# Replacements in an antibody Fv against ribosomal protein eL33

The target is the archaeal large ribosomal subunit protein eL33.

Target sequence (residues cited without a prefix): MRGIVISYRRGKHTQNNYQVIVQPENVFDKKEASKLVGKKVIWKSPTGKTFVGVITAPHGNKGKVRVRFRKGVPGQMLGKLVTIQ

Starting Fv (heavy chain H: and light chain L:, each numbered sequentially): VH: EVQLVQSGAEVKKPGSSVKVSCKASGYTFKNYYISWVRQAPGQGLEWMGEIIPKSGTPYYAQKFQGRVTITADESTSTAYMELSSLRSEDTAVYYCARYDQFLLALDYWGQGTLVTVSS VL: NFMLTQPHSVSESPGKTVTISCTRSSGSITSGFVQWYQQRPGSAPTTVIYRGDERFSGVPDRFSGSIDSSSNSASLTISGLKTEDEADYYCQSSEDETDDLVFGGGTKLTVL

In silico complex, binder last:
């Protein structure tokens, strides 16, 4: 399924661990979002580098999810499509 | 070809209610939020609330909580907004608009429905 | 809950450039994206910019959106002004937790 990156969340050690908020396609509430916890989120940069994160929790009540990446993700991910596996 | 067609203008007395319809066509109705936004004469846009027809779950702006009811009928692809206990300050054009989760925007708007509240 | 503050009006001559600001009162402008809508007299609004800086289908490239975290604001910039750009412009963002939509007060653009 696809999703779109909505925003960044700040971590305490921000340069190496980034959290983002993602809106998955056709996911409209917290119950649906909760079923996605543990799934991988994949983004390919314009230069072809692959970034992999994991859905950690629902965010809000309208189907968004929190995603944690292990390495710092570039700002150009904002507003871009990701794959949820 | 996405279209949102609203019901006609209404004149109401204070204390009454109004129910505005918004008929959607050209897309899969249940998969998009329908928002309601009003605009008083000479004033800005004010978000009232929304509904996702797939679940029928409405969300309301705090200002309108208790006075507004938003519903959707999948069989007719129609959303409704009912505002009760009308006051002269509720005189406005009421718009329905489709919310796209990927654009994060109200991408298609109805033509608007003028509701006039006067004695 | 936050407000989005816009100038009440701006004006400029054809061919020139204007910038319409949209300042968030509390919390960060970067907590969500900012959208921009154009409303011509007597008409429903139409989408100009979504997700901060993306142009909606059919919108000329002389329209652009930007975010400035240091001033906690978003901006709509219109270059090469045409008389057809005369309209009201609204910014919009979303509440952080509820996702409720929040509109700015609107800006009347006059092209003289």
């Amino acid at each position: 399924m696809r999703g779109i990156v909505i925003s960044y969340r700040r971590g305490k050690h921000t340069q190496n661990n980034y959290q983002v908020i993602v809106q998955p396609e056709n996911v409209f509430d917290k119950k649906e979002a909760s079923k996605l916890v543990g799934k991988k989120v994949i983004w390919k940069s314009p230069t072809g580098k692959t970034f992999v994160g994991v859905i950690t929790a629902p965010h809000g009540n309208k189907g968004k999810v929190r995603v944690r990446f292990r390495k710092g993700v570039p700002g150009q991910m904002l507003g871009k499509l990701v794959t949820i596996q | 070809e996405v279209q949102l067609v609203q019901s006609g203008a209404e004149v109401k007395k204070p204390g009454s209610s109004v129910k505005v319809s918004c008929k959607a066509s050209g897309y899969t109705f249940k998969n998009y939020y329908i928002s309601w936004v009003r605009q008083a004469p000479g004033q800005g846009l004010e978000w009232m609330g929304e509904i996702i027809p797939k679940s029928g779950t409405p969300y309301y702006a705090q200002k309108f909580q208790g006075r507004v009811t938003i519903t959707a009928d999948e069989s007719t692809s129609t959303a409704y907004m009912e505002l009760s206990s009308l006051r002269s300050e509720d005189t406005a054009v009421y718009y329905c608009a489709r919310y796209d989760q990927f654009l994060l925007a109200l991408d298609y708007w109805g033509q608007g429905t003028l509701v006039t509240v006067s004695s | 809950n936050f407000m989005l503050t816009q100038p009440h009006s701006v004006s400029e001559s054809p061919g020139k450039t204007v910038t319409i600001s949209c300042t968030r009162s509390s919390g960060s402008i970067t907590s969500g994206f900012v959208q921009w809508y154009q409303q011509r007299p007597g008409s429903a609004p139409t989408t100009v910019i979504y997700r901060g800086d993306e142009r909606f289908s059919g919108v000329p490239d002389r329209f652009s959106g930007s975010i400035d975290s240091s001033s906690n604001s978003a901006s709509l910039t219109i270059s090469g002004l045409k008389t057809e750009d005369e309209a009201d412009y609204y910014c919009q963002s979303s509440e952080d937790e509820t996702d409720d939509l929040v509109f700015g007060g609107g800006t009347k653009l006059t092209v003289l």

All structures and effects here are computed predictions, and no binding has been measured.

## 1. L:R51H

Problem: What happens when histidine replaces L:R51 in CDR-L2?

Solution: Predicted affinity is about the same, and the starting Fv remains the working design. Arginine lies against target I4 and hydrogen-bonds to the G79 backbone, whereas the shorter histidine only grazes both. The contacts do not explain why this loss is tolerated.

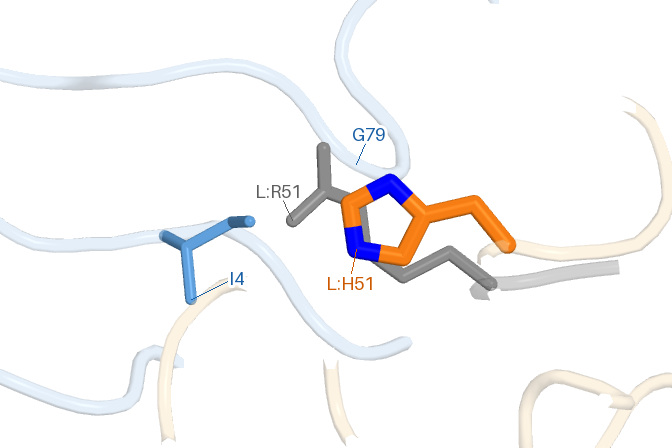
L:R51H beside target I4 and G79, with the old side chain gray, the new one orange and target residues blue. Throughout, dashed lines are the polar contacts of just the one model drawn; the description keeps to bonds found in a majority of the models.

## 2. H:Y33T and H:Q101Y

Problem: What follows from a smaller side chain in CDR-H1, H:Y33T, and a larger one in CDR-H3, H:Q101Y?

Solution: Predicted affinity falls steeply, and neither replacement is kept. H:Y33 and H:Q101 both rest against target F28 and hydrogen-bond to its loop's backbone, at F28 and V27 respectively. The mutant cannot be placed reliably on the target, so its contacts are unknown. Threonine may be too short, or tyrosine too bulky, to preserve the arrangement.

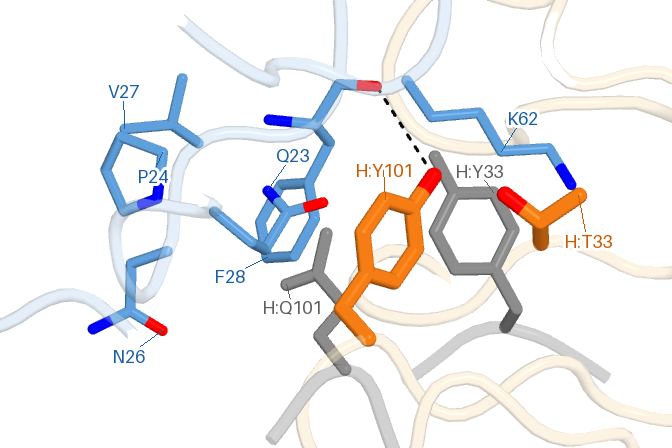
H:Y33T and H:Q101Y with target Q23, V27, F28 and K62.

## 3. H:I52N and L:F33L

Problem: How does the complex respond to a polar residue in CDR-H2, H:I52N, and an aliphatic one in CDR-L1, L:F33L?

Solution: The pair is predicted to stabilize the complex, and both enter the working design. Leucine keeps the phenylalanine's contacts with target I6, L78 and G79. Asparagine gives up the isoleucine's packing against F28 and only brushes F28 and D29. Elsewhere, L:T30 reaches L78, H:Y33 meets K62, and the L:D96 backbone hydrogen-bonds to H59. Smaller side chains may let the loops settle closer, but neither replacement can be credited alone.

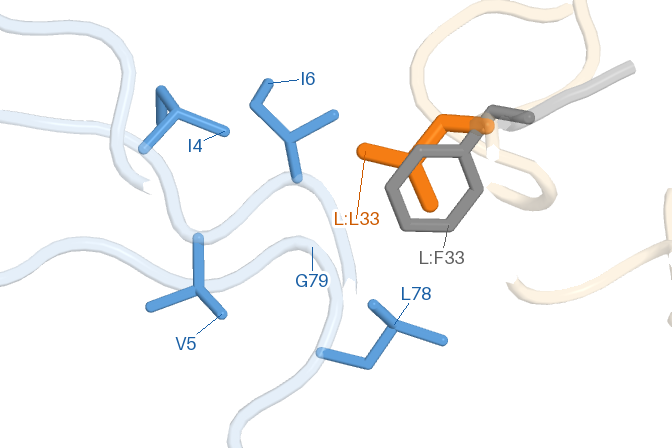
L:F33L with target I6, L78 and G79.

## 4. H:Y59S

Problem: What is the effect of trading a CDR-H2 aromatic ring for serine, H:Y59S?

Solution: This is expected to reduce affinity, so tyrosine stays. H:Y59 lies along target K62 and hydrogen-bonds to the N61 backbone. Serine hardly reaches K62 and loses the bond, which suggests that a hydroxyl needs the ring's length to be useful here.

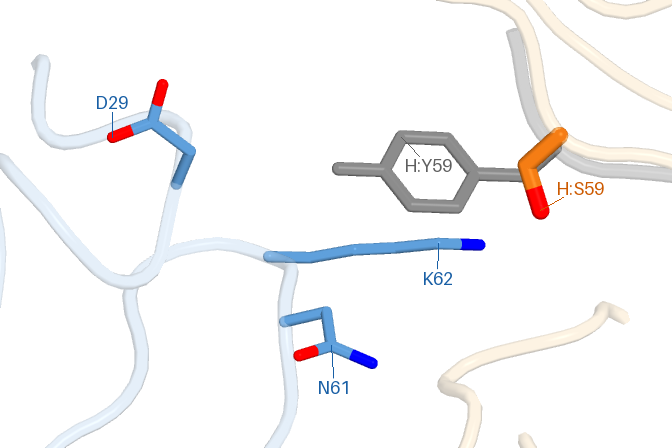
H:Y59S with target D29, N61 and K62.

## 5. H:N52F and H:K54Y

Problem: What do the aromatic replacements H:N52F and H:K54Y do in CDR-H2?

Solution: Predicted affinity is much lower, and the working design stands. Phenylalanine gains contact with target F28, but tyrosine loses the lysine's salt bridge to E32 and finds no lasting partner. H:Y33 also loses its packing against F28, and L:D100 its salt bridge to K62. The lost charge pairs, or the new ring displacing H:Y33, could be responsible.

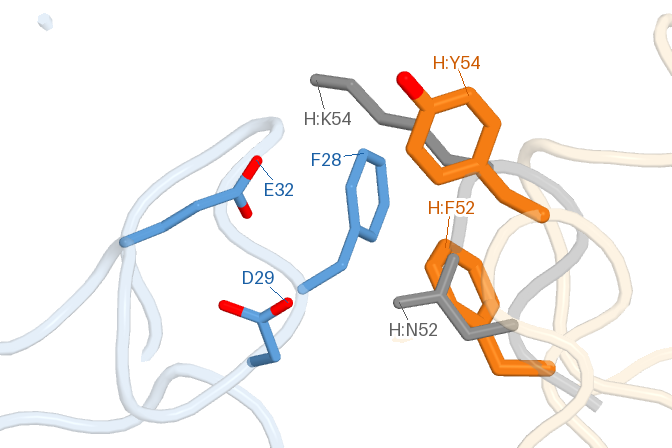
H:N52F and H:K54Y with target F28, D29 and E32.

## 6. H:S55D and L:G27P

Problem: What comes of adding a charge to CDR-H2, H:S55D, and a proline to CDR-L1, L:G27P?

Solution: Predicted affinity holds about level, and neither is adopted. Neither original residue engages the target consistently, nor does the proline. The aspartate sits near the like charge of target D29, while L:D96 gains a hydrogen bond to H59. These effects may be small or may cancel.

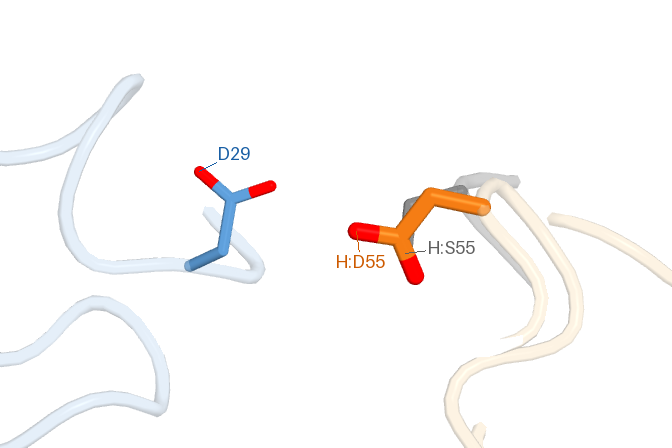
H:S55D with target D29.

## 7. L:D99E

Problem: How does lengthening a CDR-L3 acid by one methylene, L:D99E, affect the complex?

Solution: Predicted affinity rises, and glutamate joins the working design. Like aspartate, it touches target K62 and forms a salt bridge with K64. It also lies against G60, hydrogen-bonds to the N61 backbone, and bonds to K62 through its own backbone. The longer reach seems to suit this loop, outweighing the loss of polar contacts from L:D96 to H59 and from L:T98 and L:D100 to K62. H:N31 also gains contact with F28.

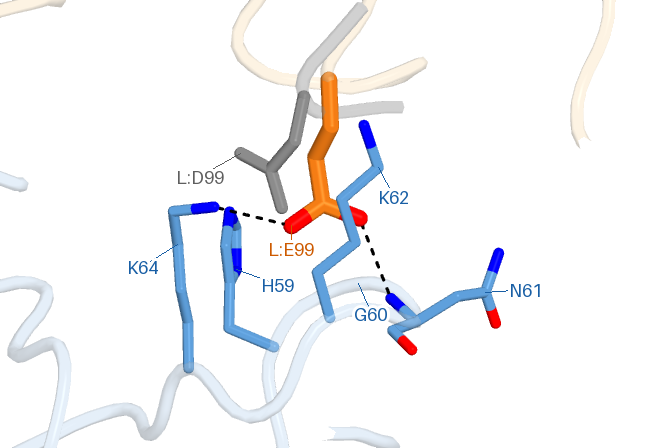
L:D99E with target G60, N61, K62 and K64.

## 8. H:K54R and L:E99Y

Problem: What happens when H:K54R in CDR-H2 accompanies L:E99Y in CDR-L3?

Solution: Predicted affinity is essentially unchanged, and so is the working design. Arginine keeps the salt bridge to target E32 and adds hydrogen bonds to N26 and contact with F28. Tyrosine gives up the K64 salt bridge, but lies against I6, H59 and K64 and hydrogen-bonds to H59. Both may be tolerated, or a gain at one site may hide a loss at the other.

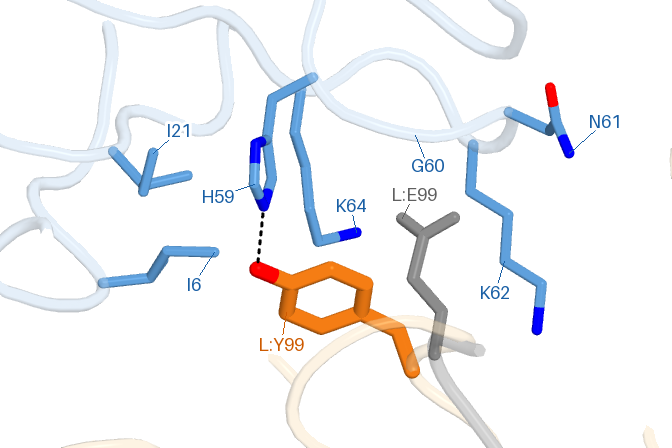
L:E99Y with target I6, H59, K62 and K64.

## 9. L:R51M

Problem: How does a long, nonpolar side chain fare in CDR-L2, as L:R51M?

Solution: It is predicted to destabilize the complex greatly, and arginine stays. Both residues rest against target I4, and H:F102 even gains contact with P24, so the contacts do not explain the result. Histidine is tolerated in mutant 1, though in a different background. One possibility is that this site prefers a polar group able to donate a hydrogen bond, which methionine lacks.

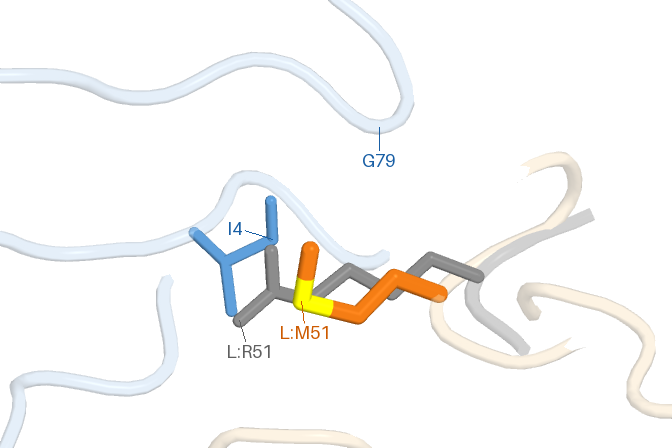
L:R51M with target I4 and G79.

## 10. H:F102M

Problem: What results from swapping a rigid ring for a flexible chain in CDR-H3, H:F102M?

Solution: Predicted affinity stays about where it is, and phenylalanine remains. Methionine keeps contact with target G3, I4 and E25 but loses R2 and L81. Neighbouring H:Q101 gains contact with Q23 and a hydrogen bond to the V27 backbone, and H:Y59 bonds to the N61 backbone. These gains may offset the smaller footprint.

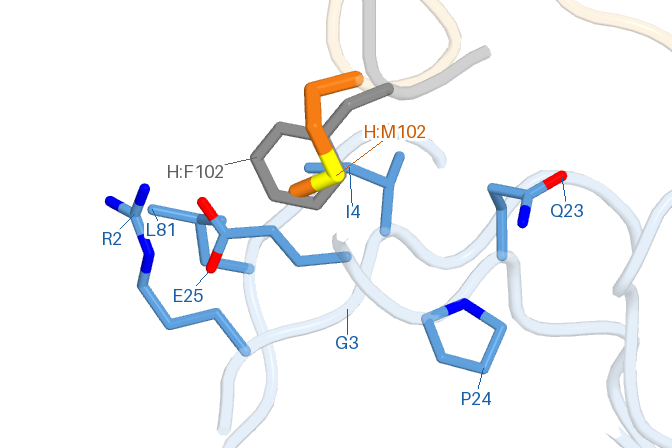
H:F102M with target R2, G3, I4, E25 and L81.

## 11. H:F102V and L:L33G

Problem: What does shrinking hydrophobic residues in CDR-H3 and CDR-L1, with H:F102V and L:L33G, do?

Solution: The pair is expected to reduce affinity sharply and is set aside. Of the phenylalanine's partners, valine retains only target I4. Glycine loses the leucine's hold on I6, L78 and G79. The Fv shifts on the target, L:T30 leaves L78, and L:R51 leaves I4. Poorer coverage of this hydrophobic patch is a likely cause, though each replacement's share is unknown.

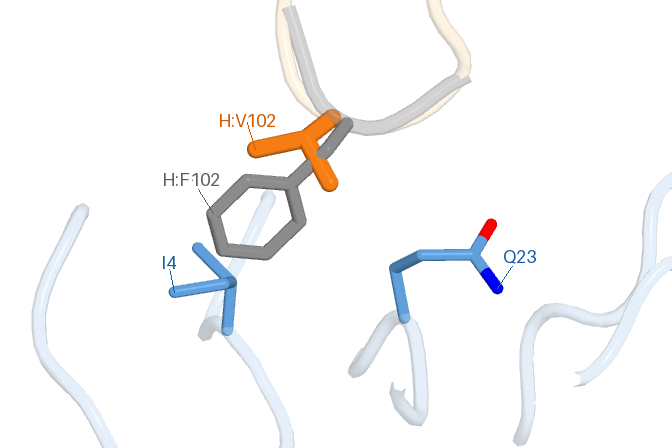
H:F102V with target I4 and Q23, the old binder overlaid on the new pose.

## 12. L:R51E and L:D96G

Problem: What follows a charge reversal in CDR-L2, L:R51E, combined with L:D96G in CDR-L3?

Solution: Predicted affinity falls a long way, and neither is carried forward. Glutamate still touches target I4, and glycine hydrogen-bonds to H59 through its backbone in place of the aspartate side chain. Such modest changes explain little. Mutant 9 makes the loss of arginine a plausible cause, since glutamate is no hydrogen-bond donor either, but glycine may also loosen CDR-L3.

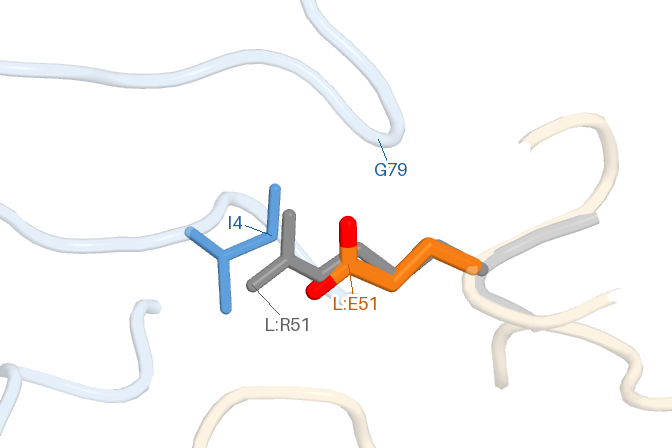
L:R51E with target I4 and G79.

## 13. L:L33F and L:E99D

Problem: What happens when L:L33F and L:E99D restore the starting residues in CDR-L1 and CDR-L3?

Solution: Predicted affinity is far lower, so leucine and glutamate stay. Phenylalanine touches target I6 but misses L78 and G79. Aspartate keeps the K64 salt bridge but lacks the glutamate's backbone hydrogen bond to K62, and H:F102 loses R2 and G3. Mutant 7 already favors glutamate, and the ring's poorer fit may add to the cost.

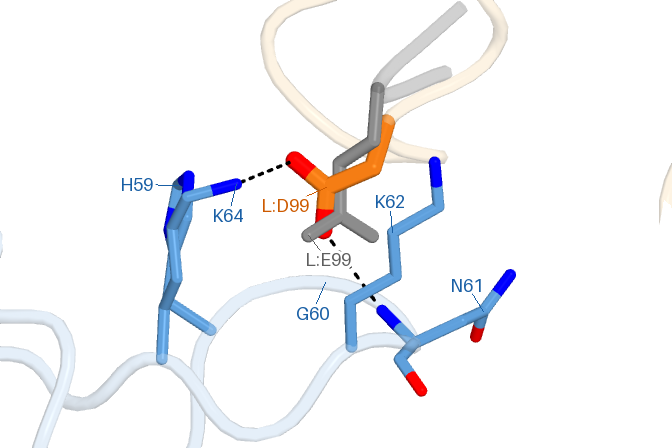
L:E99D with target G60, N61, K62 and K64.

## 14. H:N31Y and H:F102Y

Problem: How do tyrosines fare in CDR-H1 and CDR-H3, as H:N31Y and H:F102Y?

Solution: They are predicted to destabilize the complex and are not kept. H:Y31 meets target F28, as the asparagine does. H:Y102 retains G3, I4 and E25 but exchanges R2 and L81 for P24. Its hydroxyl may be awkward on this partly nonpolar surface, although the contacts single out neither replacement.

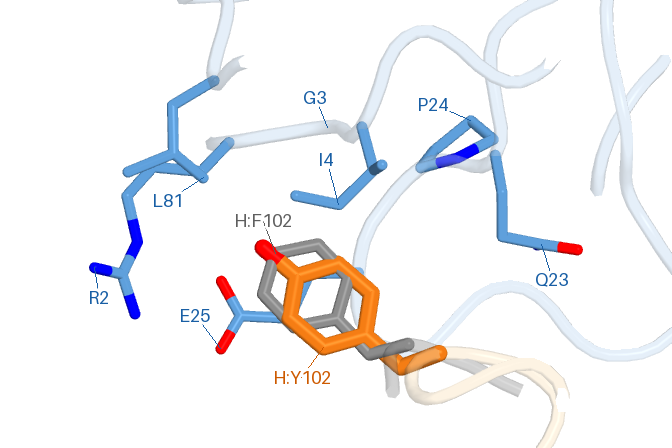
H:F102Y with target R2, I4, P24, E25 and L81.

## 15. H:F102M and L:G52N

Problem: What does H:F102M in CDR-H3 do alongside L:G52N in CDR-L2?

Solution: Together they are expected to enhance affinity, and both enter the working design. Methionine covers target I4 and E25, giving up R2, G3 and L81. Asparagine just grazes L78, where glycine has no lasting contact. H:Q101 gains Q23 and trades a hydrogen bond to the K62 backbone for one to the N26 backbone, while H:Y59 bonds to the N61 backbone.

Because H:F102M alone is neutral in mutant 10, L:G52N makes the difference, by itself or in concert with methionine. Its faint contact suggests an indirect effect, perhaps on the shape of CDR-L2.

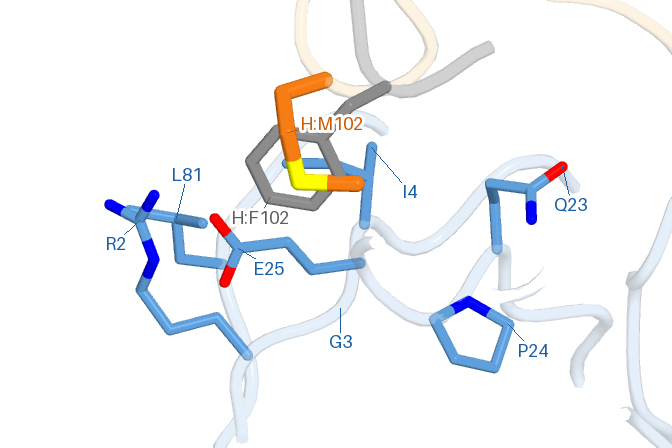
H:F102M with target I4, Q23, E25 and L81.

## 16. L:D96Q and L:T98Y

Problem: What is the effect of the larger CDR-L3 side chains in L:D96Q and L:T98Y?

Solution: Predicted affinity shows no clear change, and neither is adopted. Glutamine hydrogen-bonds to target S7 and the Y8 backbone, touches I21, and holds H59 through its backbone where aspartate uses its side chain. Tyrosine, like threonine, only skims K62, and L:L33 loses L78. New hydrogen bonds need not bring a net gain, perhaps because they replace bonds to water.

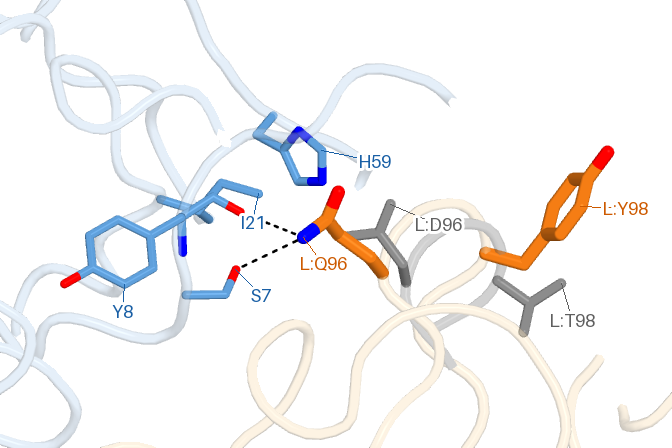
L:D96Q and L:T98Y with target S7, Y8, I21 and H59.

## The final design

The best design is mutant 15, which carries H:I52N, H:F102M, L:F33L, L:G52N and L:D99E. Its predicted affinity is far higher than that of the starting Fv, and its interface is modelled with confidence.

Final sequence: VH: EVQLVQSGAEVKKPGSSVKVSCKASGYTFKNYYISWVRQAPGQGLEWMGEINPKSGTPYYAQKFQGRVTITADESTSTAYMELSSLRSEDTAVYYCARYDQMLLALDYWGQGTLVTVSS VL: NFMLTQPHSVSESPGKTVTISCTRSSGSITSGLVQWYQQRPGSAPTTVIYRNDERFSGVPDRFSGSIDSSSNSASLTISGLKTEDEADYYCQSSEDETEDLVFGGGTKLTVL

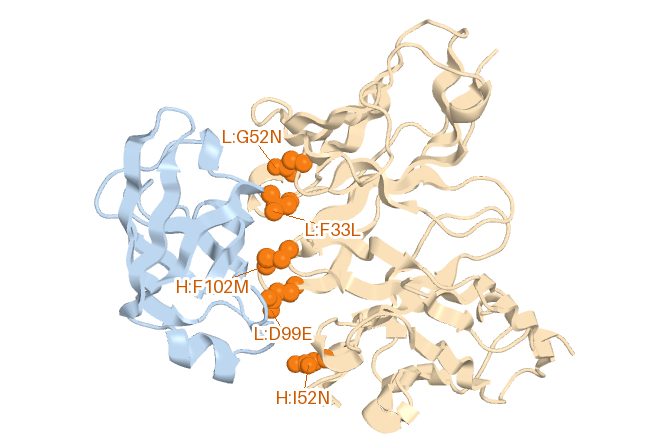
The whole final complex, with the target pale blue, the binder pale orange and side chains that differ from the start as orange spheres.

## What this target wants from a binder

Over the patch formed by target I4, I6, L78 and G79, the predictions favor medium-sized nonpolar side chains: L:L33, H:L104 and H:M102, the last paired with L:N52. Beside them they favor L:R51, which covers I4 and hydrogen-bonds to the G79 backbone.

Around target F28 and K62, they favor residues that combine packing with hydrogen bonds to the target backbone: H:Y33, H:Q101, H:Y59 and L:E99. Complementary charges complete the modelled interface, pairing H:E50 with K62, L:E99 with K64, H:K54 with E32 and L:E54 with K80.

The predictions argue against serine at H:59, methionine at L:51 and shortening L:E99 to aspartate. With less certainty, since the replacements come in pairs, they disfavor an acid at L:51, very small residues at H:102 and L:33, and new aromatic rings in the heavy-chain loops near F28. Extra contacts alone do not reliably raise predicted affinity, so each replacement is best judged together with its effect on its neighbours.